Biochemist: A tyrosine sits in a loop near the very end of our target, an Immunity protein 40 domain-containing protein from Bacillota. The binder facing it is a nanobody, and numbering runs sequentially along each chain.

Target: MQDYIVLLGRAGLEYHDKKGIKYFVDSELCMGDEYDEYDYAIYVDSIKRMDSDRNLNNNEKIKIAEKVLFLCKKDGMKPQLFYDK

Starting binder: QVQLVESGGALVQPGGSLRLSCAASGFIFNINTYRWYRQAPGKEREWVAGIHIDLNITSYEDSVEGRFTISRDDARNTVYLQMNSLKPEDTAVYYCAAEDKSGRRRYREYWGQGTQVTVSS

Co-folded model of the target and the binder:
Amino acid sequence: MQDYIVLLGRAGLEYHDKKGIKYFVDSELCMGDEYDEYDYAIYVDSIKRMDSDRNLNNNEKIKIAEKVLFLCKKDGMKPQLFYDK
Amino acid sequence: QVQLVESGGALVQPGGSLRLSCAASGFIFNINTYRWYRQAPGKEREWVAGIHIDLNITSYEDSVEGRFTISRDDARNTVYLQMNSLKPEDTAVYYCAAEDKSGRRRYREYWGQGTQVTVSS
Repeated sequence: MQDYIVLLGRAGLEYHDKKGIKYFVDSELCMGDEYDEYDYAIYVDSIKRMDSDRNLNNNEKIKIAEKVLFLCKKDGMKPQLFYDK
Repeated sequence: QVQLVESGGALVQPGGSLRLSCAASGFIFNINTYRWYRQAPGKEREWVAGIHIDLNITSYEDSVEGRFTISRDDARNTVYLQMNSLKPEDTAVYYCAAEDKSGRRRYREYWGQGTQVTVSS
């Protein structure tokens, strides 16, 4: 089983872990002349499990964010994590 | 410029331990995140562990959680990866990476050269 991401366009992305659990991740393309070093913003505090009402703690959110960051890099994006809303 | 130098890779037997070091030098005051990655022969590079300095949070890939510990020595500007209970599947070149957030929308990512870890009988 391999984890992967599904881009939702303007609605962010889904992260699918190796167990098939889906997480929503607010994220967006960063457009404009000011963005030299990254082109995709990932909002760590937004991360939530899609099949549960339980809030994730910071450790869980950061673990998922690191996997998403790496997967976005593999897809040729230049992502950056943002820890504040 | 930021320079990262990994060290500590070695040949060890299954069940053994190693500590990898990543010494950072240069203009490092804005480094906020260090990460370890690894790449086994014939496989894609994978994330292993990360440490977020401002939040004081560490994170681990599932297959290493409980066996590996990332830590940081501020005085020496060095990040460590303590690897315990090593398995043959941990065999890889291990890379340190640093993320510089120079106070703007721009940031830089820096990589070391890698250090070889081999776990074999």

How do they meet?

Structural biologist: That tyrosine, Y83, lies against H52 and L55 in the binder's CDR2 loop. CDR3 reaches target E37, Y38 and Q80, while CDR1 and the framework meet a charged helix. All structures and changes in binding here are computed predictions, unconfirmed by measurement. Each mutant carries swaps in the binder and is compared with the template, the best design so far.

Biochemist: Tell me plainly whether R35G, L55F and K101V together help or harm binding.

Structural biologist: They harm predicted binding. Glycine removes CDR1's salt bridge to target E66, phenylalanine adds bulk beside target Y83, and CDR3's K101 only grazes target Q80 to begin with. I suspect the lost bridge, but the swaps aren't separated and the mutant has no reliable placement.

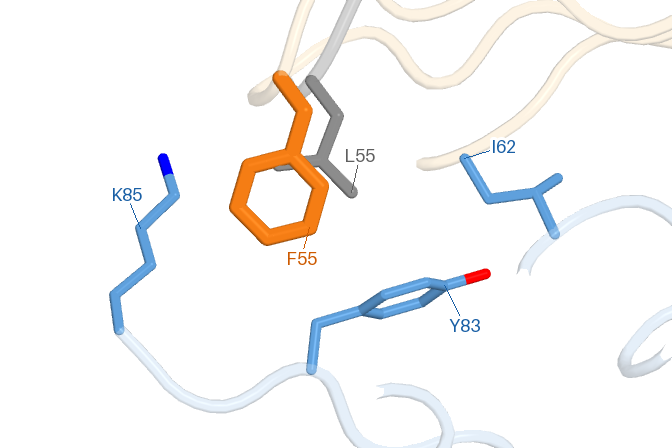
L55F near target I62, Y83 and K85, with the old side chain gray, the new one orange and target residues blue. In every panel, a dashed line is a polar contact in that particular model; some don't hold up in repeat predictions, and the text doesn't count them.

Biochemist: Does R105Y tend to improve or spoil binding?

Structural biologist: It tends to improve it in the model, and becomes the template. In CDR3, the arginine brushes target Y35 and Y38, whereas the tyrosine brushes target E37. Such faint contacts don't explain the gain.

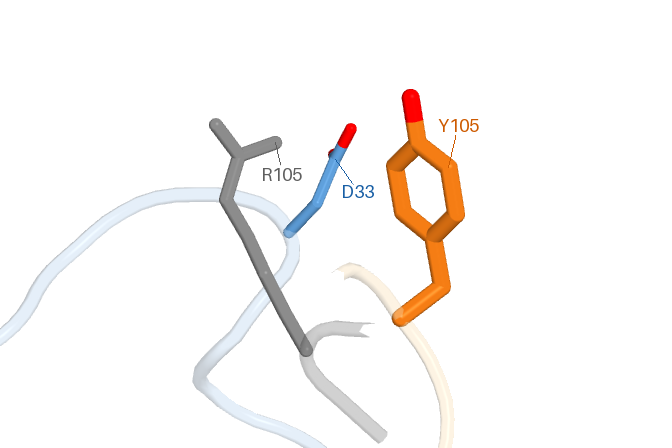
R105Y shown with target D33.

Biochemist: Does R35K make this binder stickier?

Structural biologist: No, far less sticky by prediction. Binder R35 rests against target E66 and L69 and forms a salt bridge with E66. Lysine keeps the charge but yields no convincing complex, suggesting that arginine's reach and broad hydrogen-bonding tip matter.

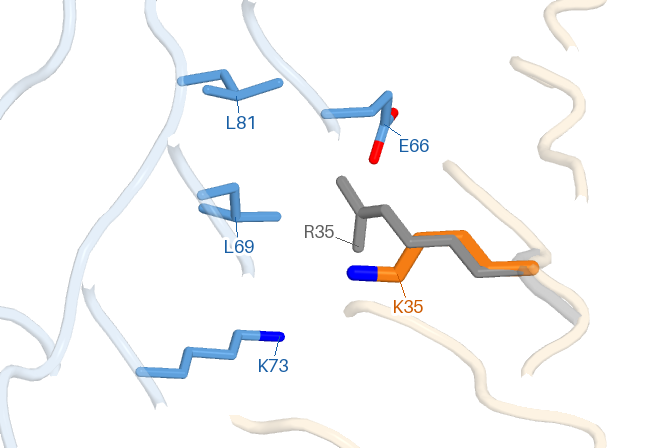
R35K among target E66, L69, K73 and L81.

Biochemist: Does Y105A help or harm?

Structural biologist: It harms modelled binding. Binder Y105 only skims target E37, and the alanine mutant's position is uncertain, so the contacts offer little explanation.

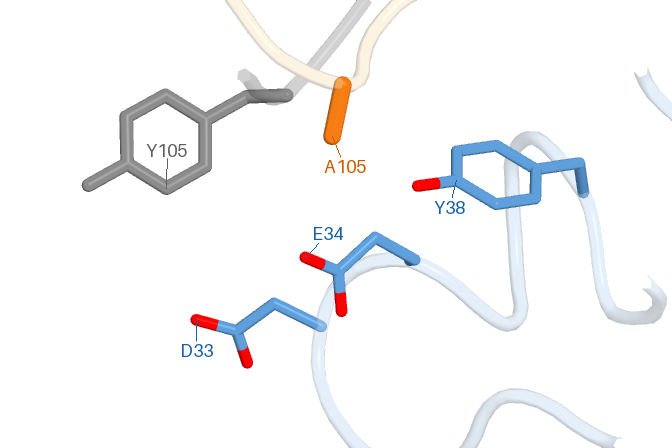
Y105A near target D33, E34 and Y38.

Biochemist: Let me know whether I57E with Y107F tends to improve or spoil binding.

Structural biologist: The pair is predicted to spoil it badly, leaving no dependable fit. CDR2's I57 lies against target I62, a greasy neighbour that probably suits glutamate poorly. CDR3's Y107, against target E37 and Q80, loses its hydroxyl at the same time, so the blame can't be assigned.

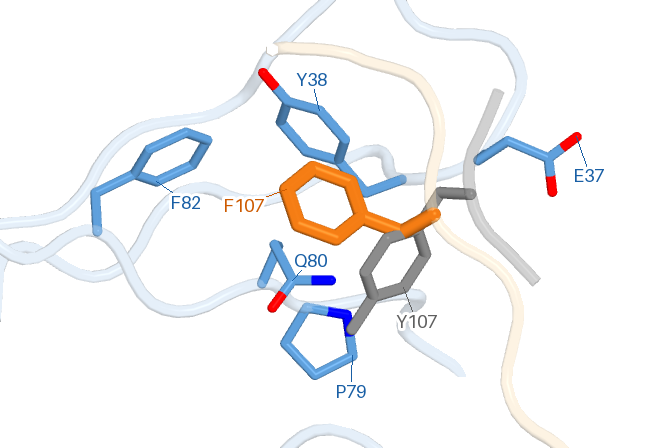
Y107F near target E37, Y38, Q80 and F82.

Biochemist: Does Y107L alone make it stickier?

Structural biologist: No, it's expected to be less sticky. Leucine may cover target E37 and Q80 less well than a flat ring does, though its own contacts can't be established.

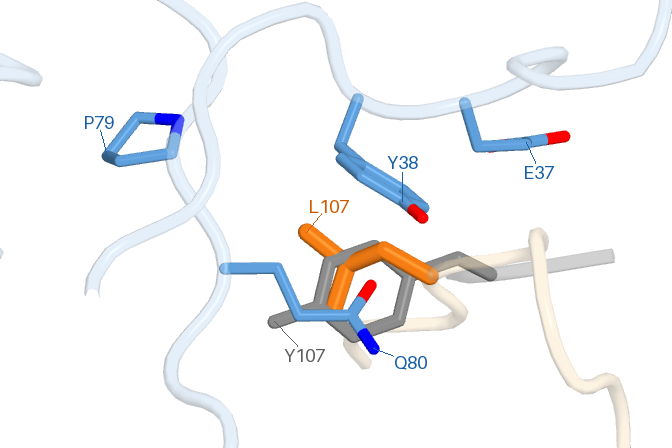
Y107L beside target E37, Y38, P79 and Q80.

Biochemist: Tell me whether L55I, Y105R and E109Y together help or harm.

Structural biologist: They help predicted binding, and all three enter the template. The binder shifts, and its I55 touches target I62 as well as Y83. The restored R105 makes a backbone hydrogen bond with target Y38 and lies against target F82. In CDR3, position 109 gives up a salt bridge to target K73 and lays its new ring against target E37, Y38 and Q80, hydrogen bonding to Q80.

Elsewhere, binder Y37 and E99 gain hydrogen bonds to target K73 and Q80 respectively, binder H52 reaches target I62, and binder Y107 leaves target E37. The broader fit plausibly outweighs the lost bridge, but no single swap can take the credit.

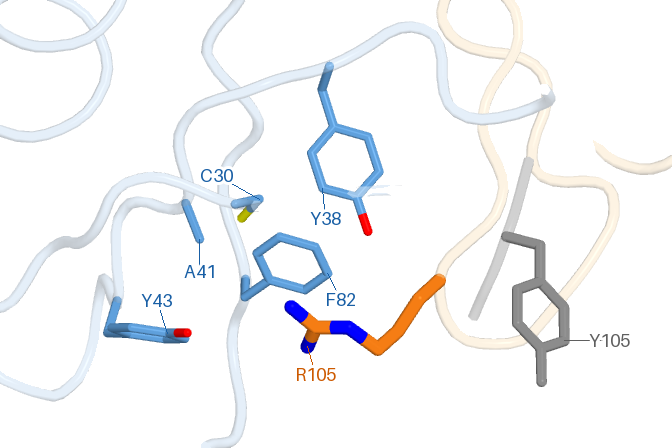
Y105R among target C30, Y38, A41, Y43 and F82.

Biochemist: Do I28T and Y107F tend to improve or spoil things?

Structural biologist: They tend to spoil computed binding. Position 28 in CDR1 has no lasting target contact either way, and both rings at 107 meet target Y38, Q80 and F82. Binder Y109 even gains a backbone hydrogen bond with target E37, and binder R35 escapes the like charge of target K73. The contacts don't account for the loss.

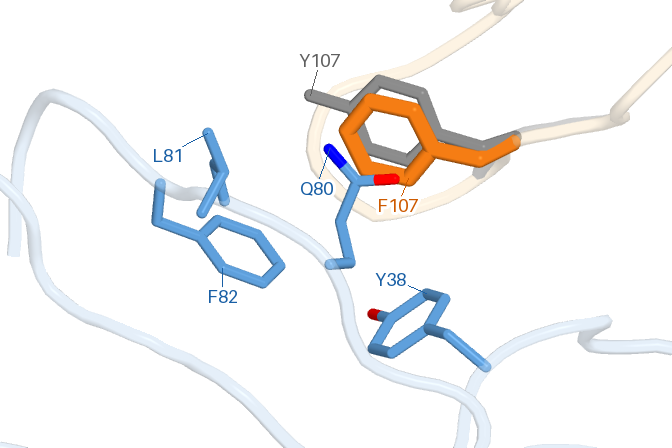
Y107F with target Y38, Q80, L81 and F82.

Biochemist: Is the binder stickier with R105Y and Y107I?

Structural biologist: No, much less sticky in the prediction, with no clear docking arrangement. The swaps replace both the arginine and the ring that meet target Y38 and F82. Tyrosine at 105 is favored in the starting binder, so either that preference depends on its surroundings or the branched isoleucine overwhelms it.

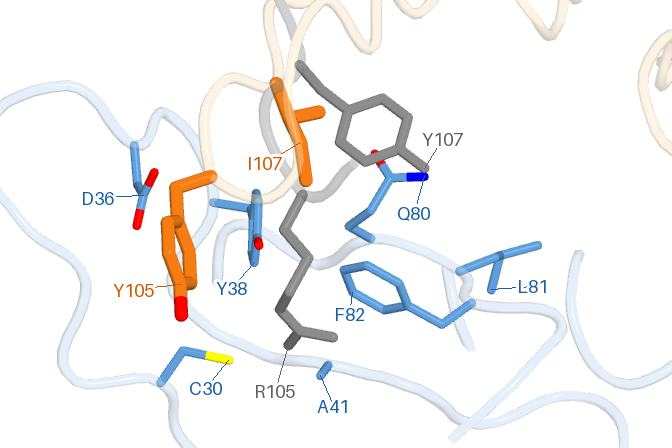
R105Y and Y107I near target D36, Y38, Q80 and F82.

Biochemist: Do I57M and R108E help or harm?

Structural biologist: They harm predicted binding greatly, and the mutant can't be placed reliably. CDR3's R108 forms a salt bridge with target E37, so glutamate probably turns attraction into repulsion. Flexible methionine may also fit target N58 and I62 less snugly than isoleucine.

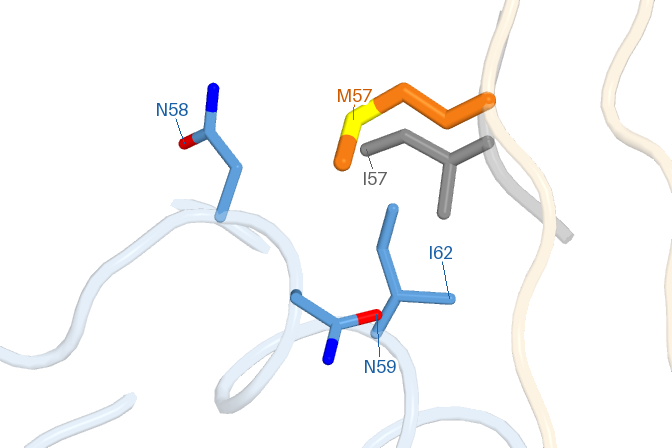
I57M beside target N58, N59 and I62.

Biochemist: Would H52L with R108K tend to improve or spoil binding?

Structural biologist: It's expected to spoil it severely. Binder H52 touches target I62 and hydrogen bonds to target E66 and Y83, bonds a leucine side chain cannot make. Lysine at 108 keeps the charge but may reach target E37 less well. Without a trustworthy complex, either could be responsible.

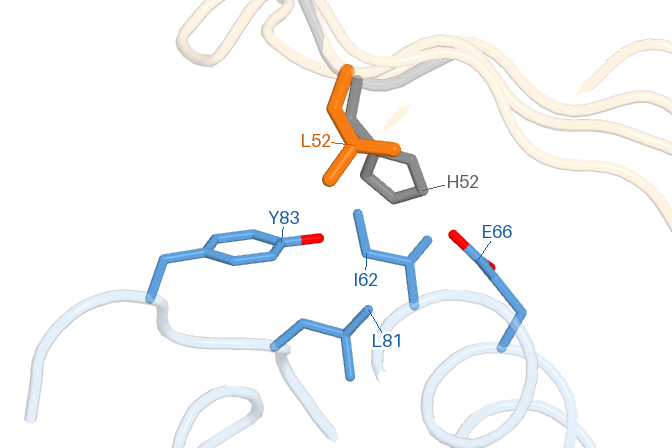
H52L among target I62, E66, L81 and Y83.

Biochemist: Does I57A make it stickier?

Structural biologist: No, far less sticky as modelled. Isoleucine nestles against target N58 and I62, while alanine hardly reaches I62. Binder S59 picks up contact with that residue, and binder Y37 loses its hydrogen bond to target K73. This lone swap suggests that hydrophobic bulk at 57 supports the fit against the helix.

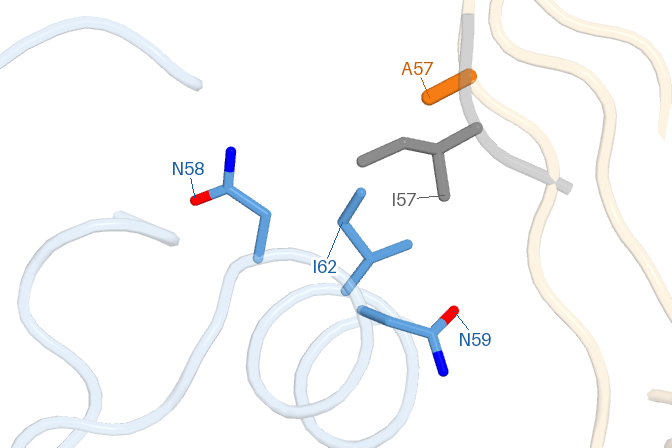
I57A beside target N58, N59 and I62.

Biochemist: Plainly, do R105Y and Y109N help or harm?

Structural biologist: They do substantial harm in the prediction, and no settled complex emerges. Asparagine is probably too small to replace a ring spanning target E37, Y38 and Q80. The arginine that meets target Y38 and F82 goes too, so the cost may be shared.

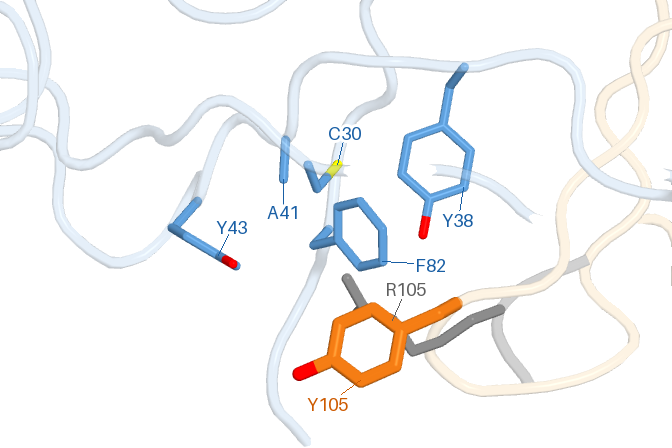
R105Y near target C30, Y38, A41, Y43 and F82.

Biochemist: Let me know whether S59K and E99L tend to improve or spoil binding.

Structural biologist: They spoil computed binding badly. CDR2's S59 lightly touches target I62 and E66, where lysine may crowd the helix. Leucine at 99 in CDR3 cannot keep glutamate's hydrogen bond to target Q80. Both are inferences, since the mutant's placement is unresolved.

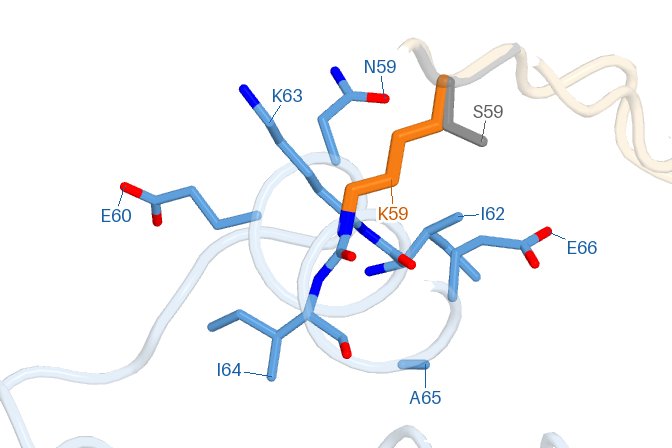
S59K near target N59, I62, K63 and E66.

Biochemist: Do F29Y, Y107F and Y109E make it stickier?

Structural biologist: No, it's predicted to be far less sticky. Position 29 in CDR1 makes no steady contact either way. E109 regains the salt bridge to target K73, but the tyrosine's contacts vanish, and F107 trades target Y38, Q80 and F82 for E37. Binder Y37 and E99 lose their hydrogen bonds, and binder I55 leaves target I62. This reversal suggests that Y109 helps hold the shifted arrangement.

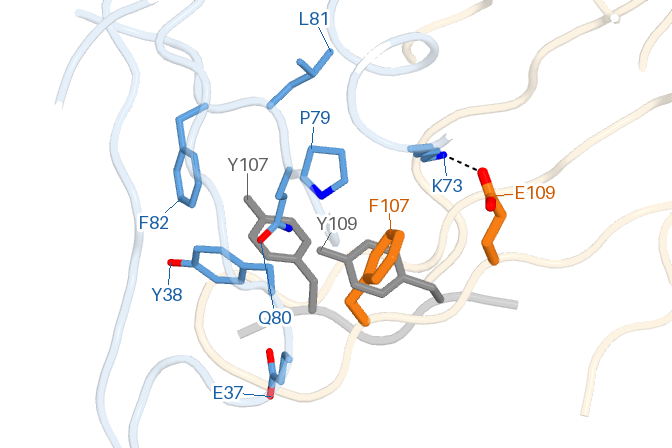
Y107F and Y109E with target E37, Y38, K73, Q80 and F82.

Biochemist: Tell me whether R105G, Y107W and Y109T help or harm.

Structural biologist: They harm modelled binding severely, leaving no credible fit. All three alter the surface covering target Y38, Q80 and F82. Glycine may loosen the loop, tryptophan may crowd it, and threonine offers less surface, but their effects can't be separated.

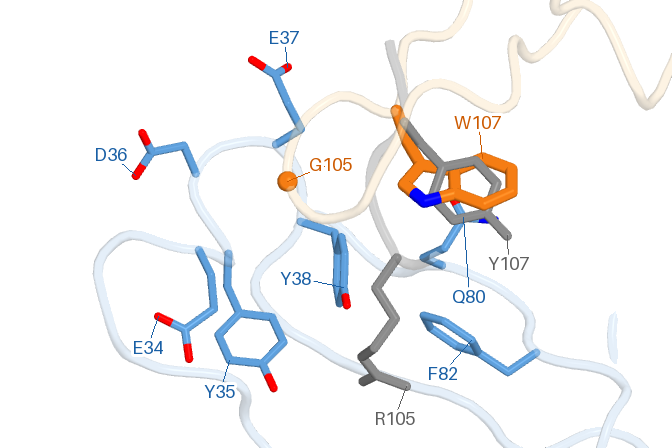
Y107W and R105G near target Y35, E37, Y38, Q80 and F82.

Biochemist: Does H52F with Y107F tend to improve or spoil binding?

Structural biologist: It tends to improve predicted binding, and both swaps join the template. F52 gives up histidine's hydrogen bonds but lies against target I62, E66 and Y83, while F107 keeps target Y38, Q80 and F82. Binder S59 now hydrogen bonds to target N59 and presses on target I62. Binder Y37 loses target F70 and K73, and binder R35 is no longer near that lysine's like charge. Better ring packing at 52 is a plausible cause, though that swap is never isolated.

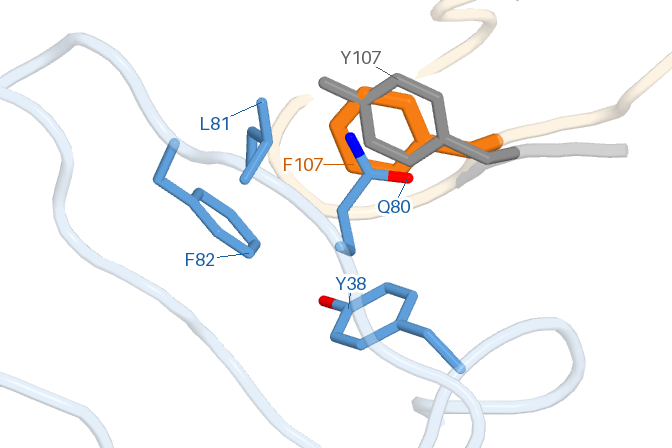
Y107F among target Y38, Q80, L81 and F82.

Biochemist: Do R105K and F107Y make this binder stickier?

Structural biologist: No, far less sticky by prediction, with no well-defined complex. In this template, R105 lies against target Y35 and F82, hydrogen bonds to Y35 and keeps its backbone bond with target Y38. Lysine may not reproduce that network, although the hydroxyl restored at 107 could also contribute.

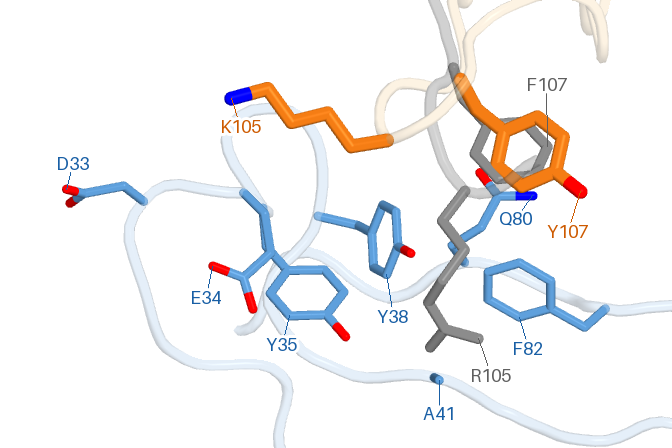
R105K and F107Y near target Y35, Y38, Q80 and F82.

Biochemist: Which design ranks best overall?

Structural biologist: The one with H52F, L55I, Y107F and E109Y relative to the start, and with the original arginine at 105. Its predicted binding is far better than the starting binder's, and its modelled interface is moderately certain.

Final binder: QVQLVESGGALVQPGGSLRLSCAASGFIFNINTYRWYRQAPGKEREWVAGIFIDINITSYEDSVEGRFTISRDDARNTVYLQMNSLKPEDTAVYYCAAEDKSGRRRFRYYWGQGTQVTVSS

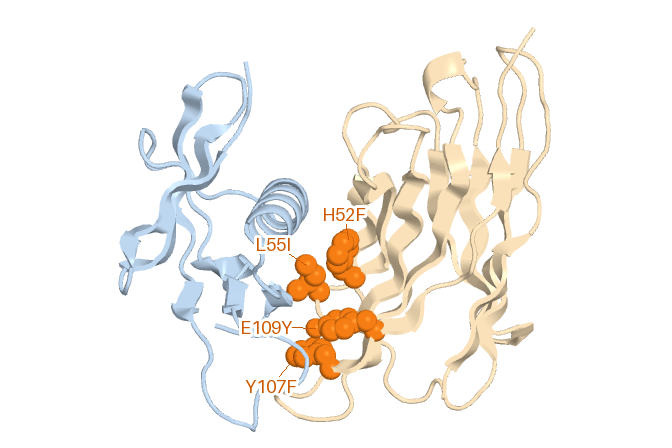
The whole final complex, with the target pale blue, the binder pale orange and side chains that differ from the start as orange spheres.

Biochemist: So what does this target want from a binder?

Structural biologist: The predictions favor hydrophobic cover for target I62 and Y83, supplied by a ring at binder 52 and isoleucines at 55 and 57. They also favor CDR3 rings over target Y38, Q80 and F82, with phenylalanine or tyrosine at 107, depending on the accompanying swaps, and tyrosine at 109, which joins binder E99 in hydrogen bonding to target Q80. In that arrangement, arginine at 105 suits target Y35, Y38 and F82.

Around those patches they favor complementary charges: binder R35 against target E66, binder R108 against target E37, and the framework acids D62, E65 and E44, which are never varied, against target K63 and K74.

The clearest things to avoid, from single swaps, are lysine at 35, alanine at 57 or 105, and leucine at 107. Combined swaps argue more tentatively against acids at 57 or 108, losing the ring at 52 or 109, and treating lysine as a stand-in for arginine at 105 or 108.